Engineer: The target is the UPF0235 protein DRJ52_04090 from a Thermoprotei archaeon.

Target sequence: MANYLIEDRDGVFLKVMVKSRAKANRIVGVEGDYLVVEIAAPPTAGRANTELLKFLRKELGVSQIAIIRGMRSRDKILFLRDADPAKVREAIEKILGESS

Starting nanobody, numbered sequentially along the chain: QVQLVESGGGSVQAGGSLRLSCAASGSISSIFNVGWFRQAPGKEREGVAALMRRFGDTYYANSVKGRFTVSLDNAKNTVYLQMNSLKPEDTALYYCAARTKPIILNLDPSEYDYWGQGTQVTVSA

Predicted structure:
Amino acid sequence: MANYLIEDRDGVFLKVMVKSRAKANRIVGVEGDYLVVEIAAPPTAGRANTELLKFLRKELGVSQIAIIRGMRSRDKILFLRDADPAKVREAIEKILGESS
Amino acid sequence: QVQLVESGGGSVQAGGSLRLSCAASGSISSIFNVGWFRQAPGKEREGVAALMRRFGDTYYANSVKGRFTVSLDNAKNTVYLQMNSLKPEDTALYYCAARTKPIILNLDPSEYDYWGQGTQVTVSA
Repeated sequence: MANYLIEDRDGVFLKVMVKSRAKANRIVGVEGDYLVVEIAAPPTAGRANTELLKFLRKELGVSQIAIIRGMRSRDKILFLRDADPAKVREAIEKILGESS
Repeated sequence: QVQLVESGGGSVQAGGSLRLSCAASGSISSIFNVGWFRQAPGKEREGVAALMRRFGDTYYANSVKGRFTVSLDNAKNTVYLQMNSLKPEDTALYYCAARTKPIILNLDPSEYDYWGQGTQVTVSA
């Protein structure tokens, strides 16, 4: 079981740790049970959240993604509606393999 | 396809306690959030407390923080609202509501799909 990815009947829950104020948007690694994601936006006024969702939609090829826990925390749980868990895991593992 | 039945309402003097129950039946495995709402005569329905079933998170209106506690008994498919230090302004018809699609926990009635019929709570001075 990947600690950062939880399968659901209606999609995928993804546990992320957001590092804001980065120079670029990147999926950079895993820390504990969290996928570490750098976001090139300040954490204020929901800007990092907006950028995170936009980035992950594109990077993971998913159409619907929302924050369900941690709106004001770096540690978040996201829901990827209608996403295929196998495809999401494969995409993330490919990205992390390229970074290692 | 989710049915909710509230119970536990009644009359109590200010400072007293009551525990409300919300028994769920039907497609209960699909429930993501459960919320408690209340409506006093002449007022709009307002959110009181909510619980995210999958991850255990809870959220409370400022007016009830520290006095009310929402909890879940998975074995009985029942959500409770423990109401302590009750005040006359807590007098209202209390509703249990459920949402099945994942969303951040909230007290917005429009985000809840299934509703019980309500149970009356009356707090006398």

Analyst: All structures and binding effects here are computer predictions, not measurements.

Engineer: What does F32->L + R54->E do, in binder CDR1 and CDR2?

Analyst: Predicted affinity decreases sharply, leaving no reliable pose. Binder F32 rests against target F13 and I68, while binder R54 lies on F13 and forms a salt bridge with target D8. Leucine removes a ring and glutamate could repel D8, but their effects can't be separated.

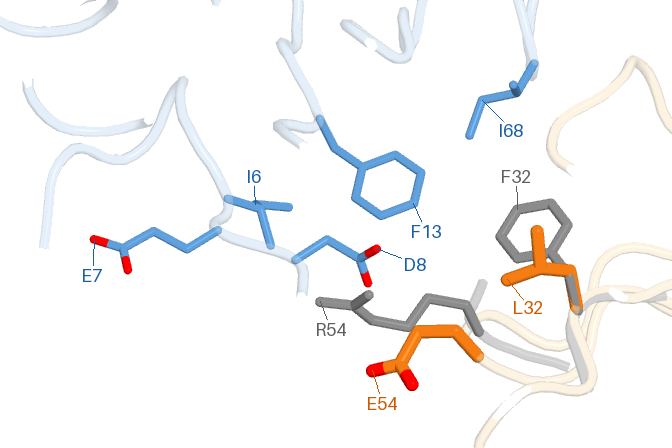
F32->L + R54->E overlaid near target D8, F13 and I68, with old side chains gray, new ones orange and target residues blue. Throughout, dashed lines are the polar contacts of just the one model drawn; the text goes by what most predictions agree on, which may be fewer bonds.

Engineer: And F55->G, in CDR2?

Analyst: It ranks far lower, with no dependable placement. Binder F55 nestles against target F13, I68 and I77, and its backbone hydrogen-bonds to target R69. Glycine probably empties that hydrophobic contact and loosens the loop.

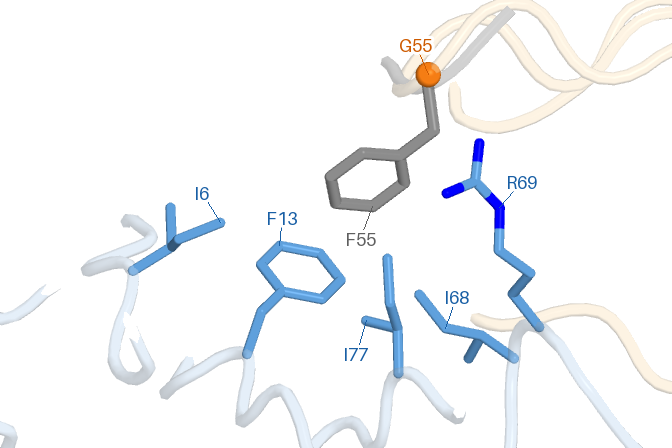
F55->G overlaid near target F13, I68, R69 and I77.

Engineer: What about S30->R + K101->D, in CDR1 and CDR3?

Analyst: The calculation favors the pair, making this the best design so far. Binder S30 has no lasting contact, whereas R30 lies against target R9 despite their shared charge. Replacing binder K101 removes a positive charge near target R81, though D101 sits near the acidic target D10. Relief at R81 may help, but this design can't credit either mutation alone.

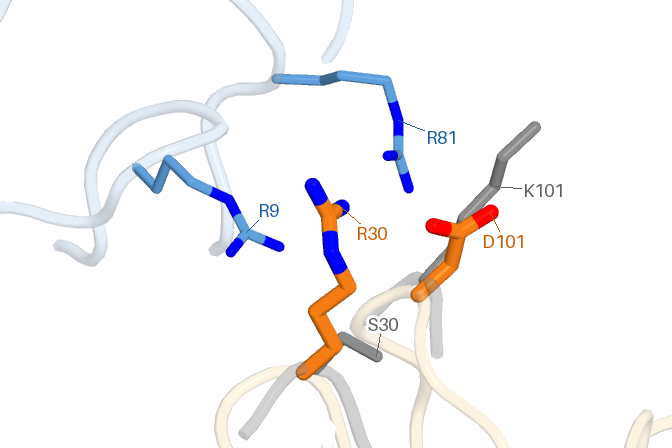
S30->R + K101->D with target R9 and R81.

Engineer: How does P102->R fare in CDR3?

Analyst: It is predicted to be very damaging, and the pose becomes uncertain. Binder P102 sits against target F13 and F79. In this loop, proline may supply both a compact fit and useful rigidity.

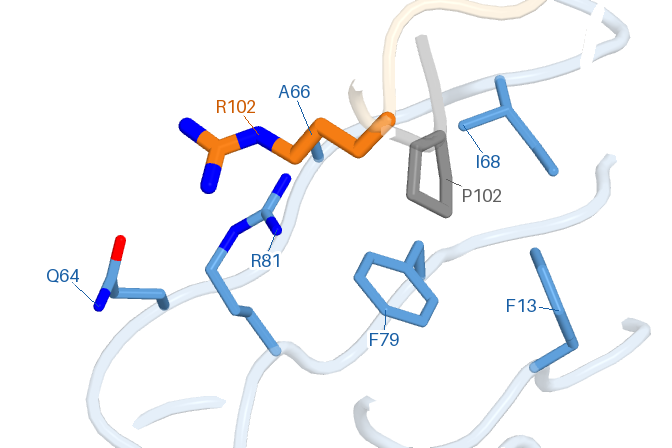
P102->R overlaid near target F13, F79 and R81.

Engineer: And P102->Y?

Analyst: That also ranks far lower, without a trustworthy pose. Tyrosine could in principle stack with target F13 and F79, so an aromatic ring alone seems insufficient to replace proline.

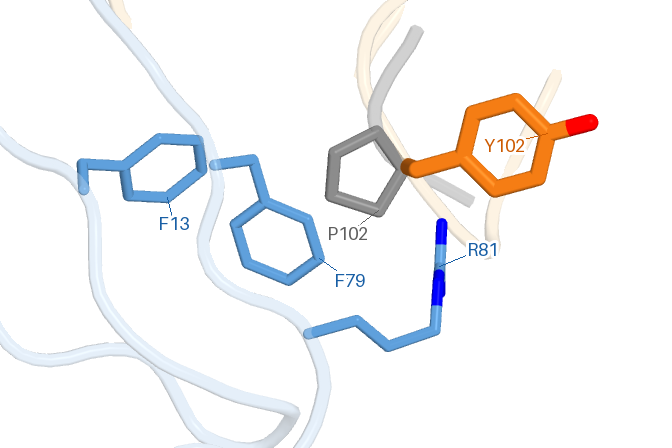
P102->Y overlaid near target F13, F79 and R81.

Engineer: What happens with I104->R, further along CDR3?

Analyst: It is predicted to be tolerated, with no real gain, so I104 stays. Arginine touches target I68 and M71 just as isoleucine does, presumably through its hydrocarbon stem. Binder D57 also gains contact with target R69.

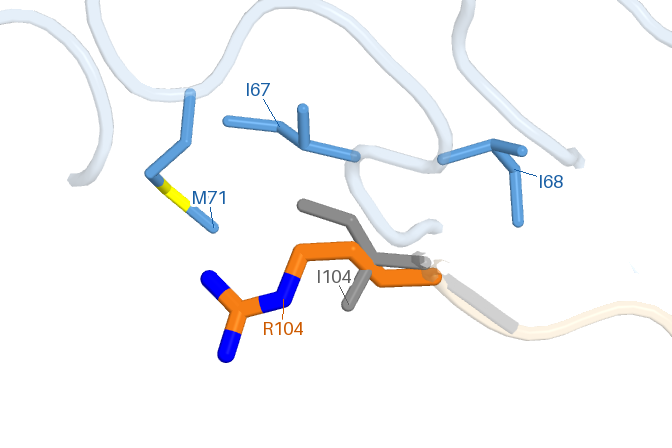
I104->R beside target I68 and M71.

Engineer: What about R54->W + P102->H?

Analyst: The calculation strongly disfavors them and finds no convincing pose. Binder R54 here pairs with target D8, hydrogen-bonds to the backbone of target E7 and rests on F13. Tryptophan can't form that salt bridge, and histidine replaces the proline against target F13 and F79. Either could be responsible.

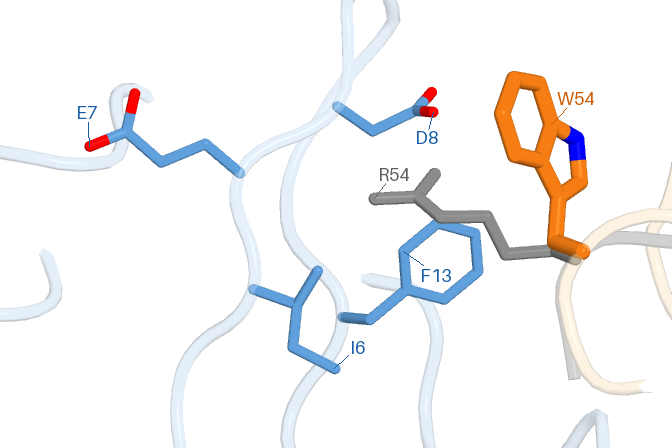
R54->W overlaid near target E7, D8 and F13.

Engineer: And R30->W?

Analyst: Predicted affinity drops steeply, and placement becomes unreliable. Binder R30 lies along target R9. Tryptophan removes the like-charge pairing, but its rigid bulk may not fit beside that target loop.

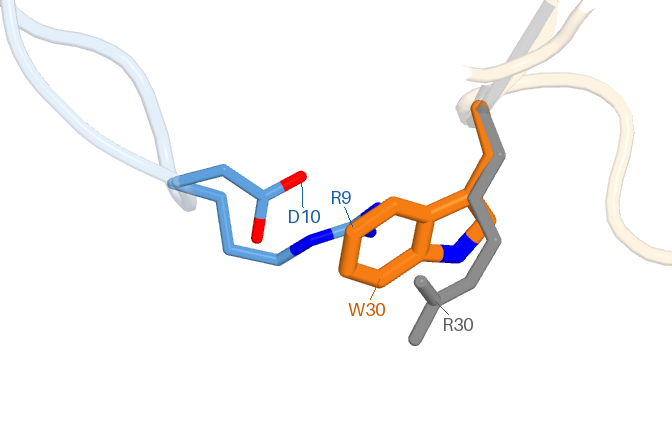
R30->W overlaid near target R9 and D10.

Engineer: How does I104->P do?

Analyst: It is predicted to strengthen binding and joins the best design so far. Proline keeps the contact with target I68 and gives up M71. Binder D57 settles against target R69, and binder D101 is no longer close to target D10. Proline may hold CDR3 in a more suitable shape.

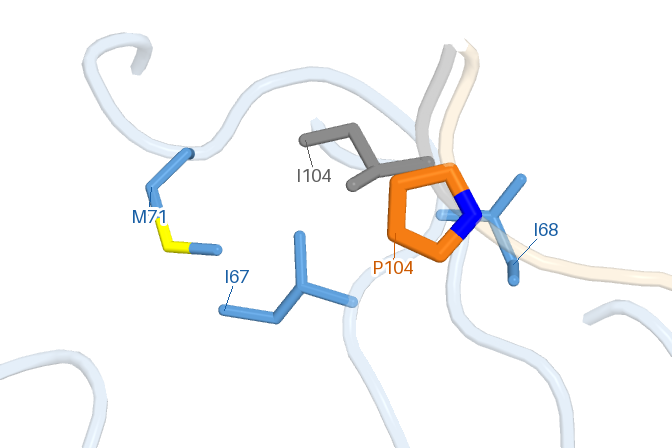
I104->P beside target I68 and M71.

Engineer: What does P102->G do on that background?

Analyst: It ranks far lower, with no credible pose. Binder P102 now has a backbone hydrogen bond to target R81 as well as touching F13 and F79. Glycine offers no side chain to cover those rings and probably adds unhelpful flexibility.

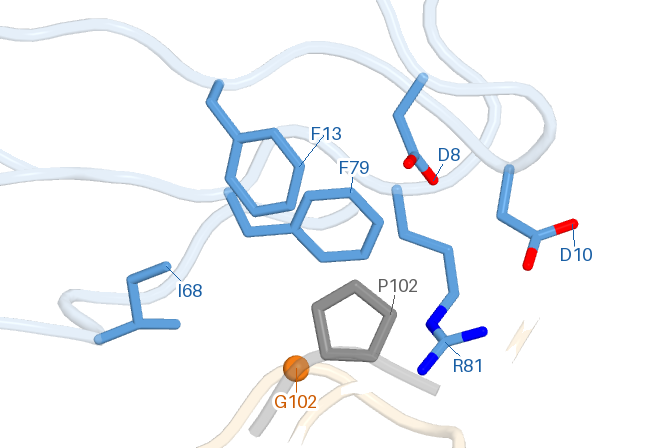
P102->G near target F13, F79 and R81.

Engineer: And R54->V?

Analyst: It is predicted to weaken binding greatly. Valine makes no lasting contact, losing arginine's hold on target E7, D8 and F13. This single mutation suggests that the position needs arginine's reach and polar tip.

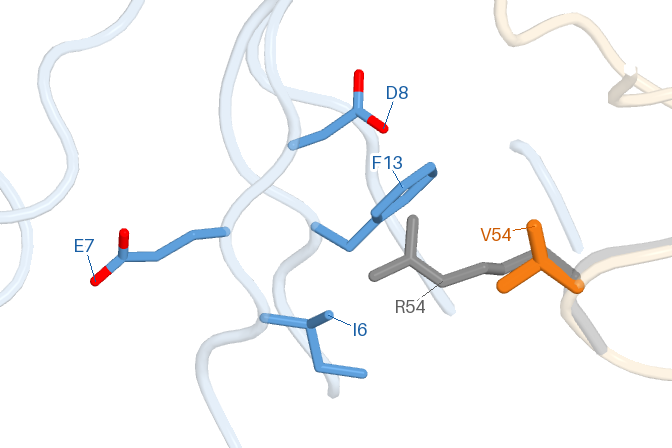
R54->V near target E7, D8 and F13.

Engineer: What about P102->R, now with P104 present?

Analyst: Predicted affinity increases, and this becomes the best design so far. Arginine keeps contact with target F13 and F79, lies against target D10, and forms salt bridges with D8 and D10. Binder S29 gains a hydrogen bond to target R9. Lost are the backbone bond and binder D101's salt bridge to target R81, along with binder D57's close fit against target R69.

The earlier P102->R design differs only in having I104. Perhaps P104 shapes the loop so that arginine can reach the acidic residues.

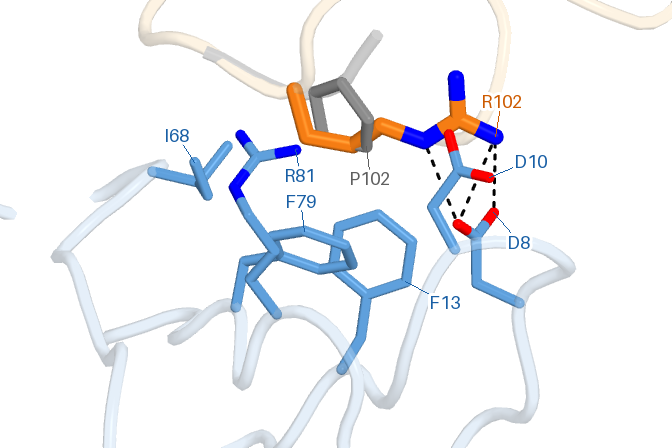
P102->R with target D8, D10, F13 and F79.

Engineer: What does T100->Y do in CDR3?

Analyst: The ranking is about the same, so T100 stays. Neither side chain engages the target consistently, although binder S29 loses its hydrogen bond to target R9.

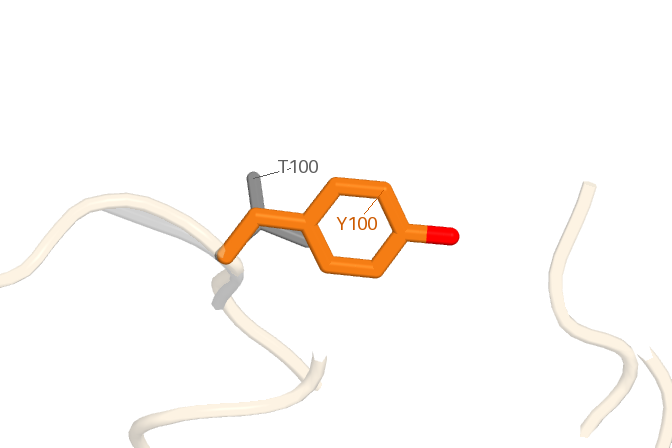
T100->Y, with no target residue close enough to draw.

Engineer: And N33->L, in CDR1?

Analyst: Predicted affinity is essentially unchanged, and N33 is kept. Neither residue holds a target contact. The bond from binder S29 to target R9 disappears again, suggesting that it contributes little.

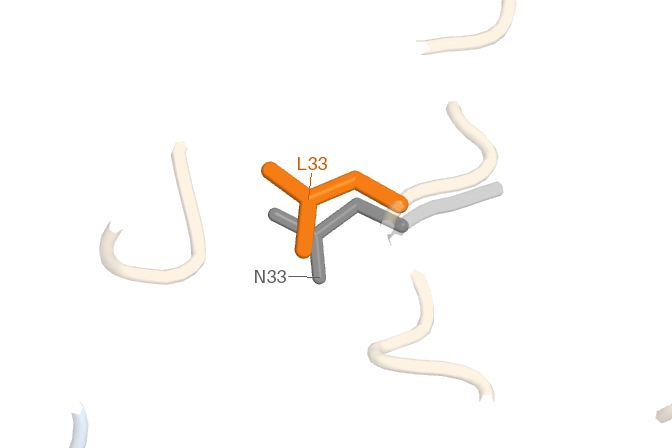
N33->L, with no target residue within drawing range.

Engineer: How about T100->Y + D101->K?

Analyst: The pair is disfavored by the calculation. Binder position 100 still makes no contact. Binder D101 has no stable partner by now, while lysine grazes the positive target R81. Since T100->Y alone is neutral, lysine is the likelier cause.

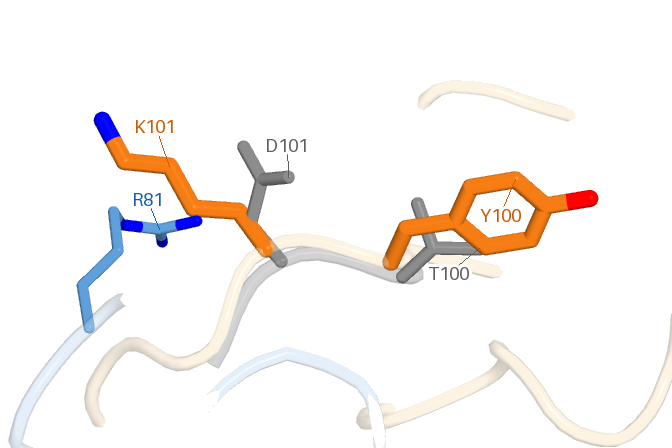
T100->Y + D101->K with target R81.

Engineer: What about L105->I, in CDR3?

Analyst: It is predicted to be tolerated without benefit, so L105 remains. Neither isomer has a persistent target contact, which probably explains the indifference.

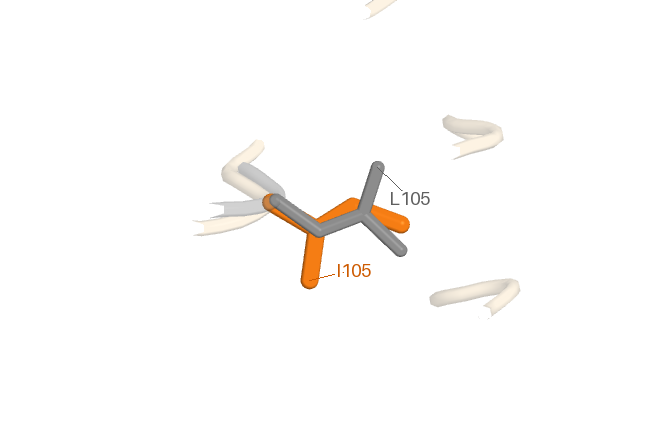
L105->I, with no target residue near enough to show.

Engineer: And D101->K alone?

Analyst: It is predicted to weaken binding, so D101 stays. Lysine again brushes target R81, where aspartate has no regular contact. Charge repulsion is a plausible reason, consistent with the earlier gain from the pair containing K101->D.

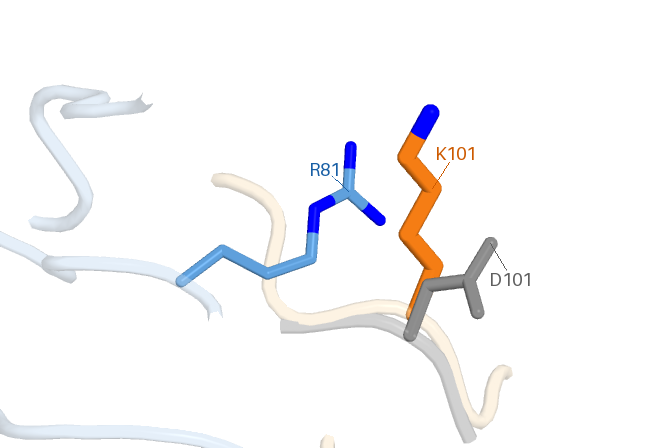
D101->K near target R81.

Engineer: How does R30->Q fare?

Analyst: It ranks about level, and R30 is retained. Glutamine removes the like charge near target R9 and makes only a glancing contact. The position apparently needs no charge, which supports bulk as tryptophan's problem.

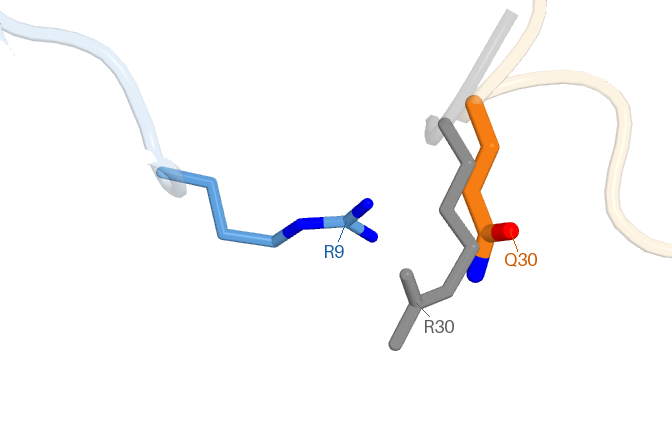
R30->Q near target R9.

Engineer: And F32->Y?

Analyst: The calculation disfavors it heavily. Tyrosine still touches target F13 but loses I68. Binder F55 picks up target I68 and binder D101 pairs with target R81, yet these don't compensate. The added hydroxyl may be poorly accommodated against this hydrophobic surface.

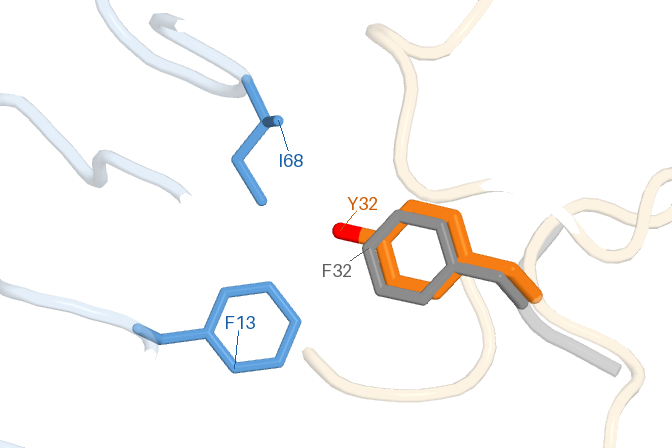
F32->Y beside target F13 and I68.

Engineer: Which design is best overall?

Analyst: The one carrying S30->R + K101->D + P102->R + I104->P. It ranks far higher than the start, and its interface is confidently predicted.

Final sequence: QVQLVESGGGSVQAGGSLRLSCAASGSISRIFNVGWFRQAPGKEREGVAALMRRFGDTYYANSVKGRFTVSLDNAKNTVYLQMNSLKPEDTALYYCAARTDRIPLNLDPSEYDYWGQGTQVTVSA

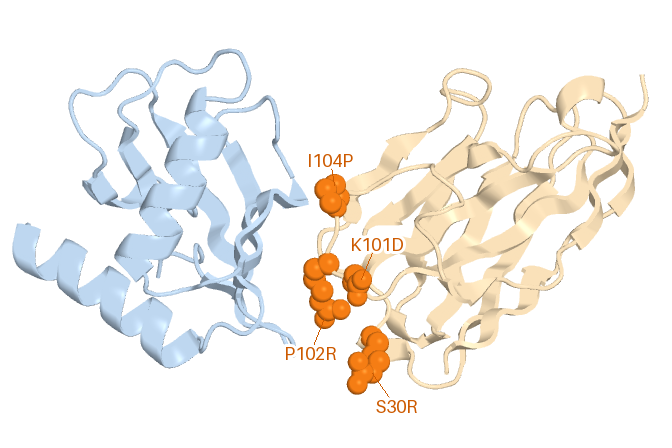
The final complex, with the target pale blue, the binder pale orange and side chains that differ from the start as orange spheres.

Engineer: What does this target want from a binder?

Analyst: The predictions favor covering the hydrophobic strand surface around target F13 and I68 while pairing with the acidic loop beside it. Binder F32 covers F13 and I68, and binder F55 covers target I6, F13 and I77; phenylalanine is preferred over the replacements tried at both. Binder M52 and P104 add contact with I68, and binder D57 pairs with target R69.

Long, positive side chains suit the acidic loop. Binder R54 reaches target D8 and the E7 backbone, and binder R102 reaches D8 and D10, with both also lying on F13. R102 is favored only alongside P104, so those positions are best chosen together.

The predictions argue against shortening binder R54, glycine at 55 or 102, tyrosine at 32, tryptophan at 30, and lysine at 101, where aspartate does better near target R81. The mutations tried at binder positions 33, 100 and 105, which make no lasting contact, offer no predicted gain.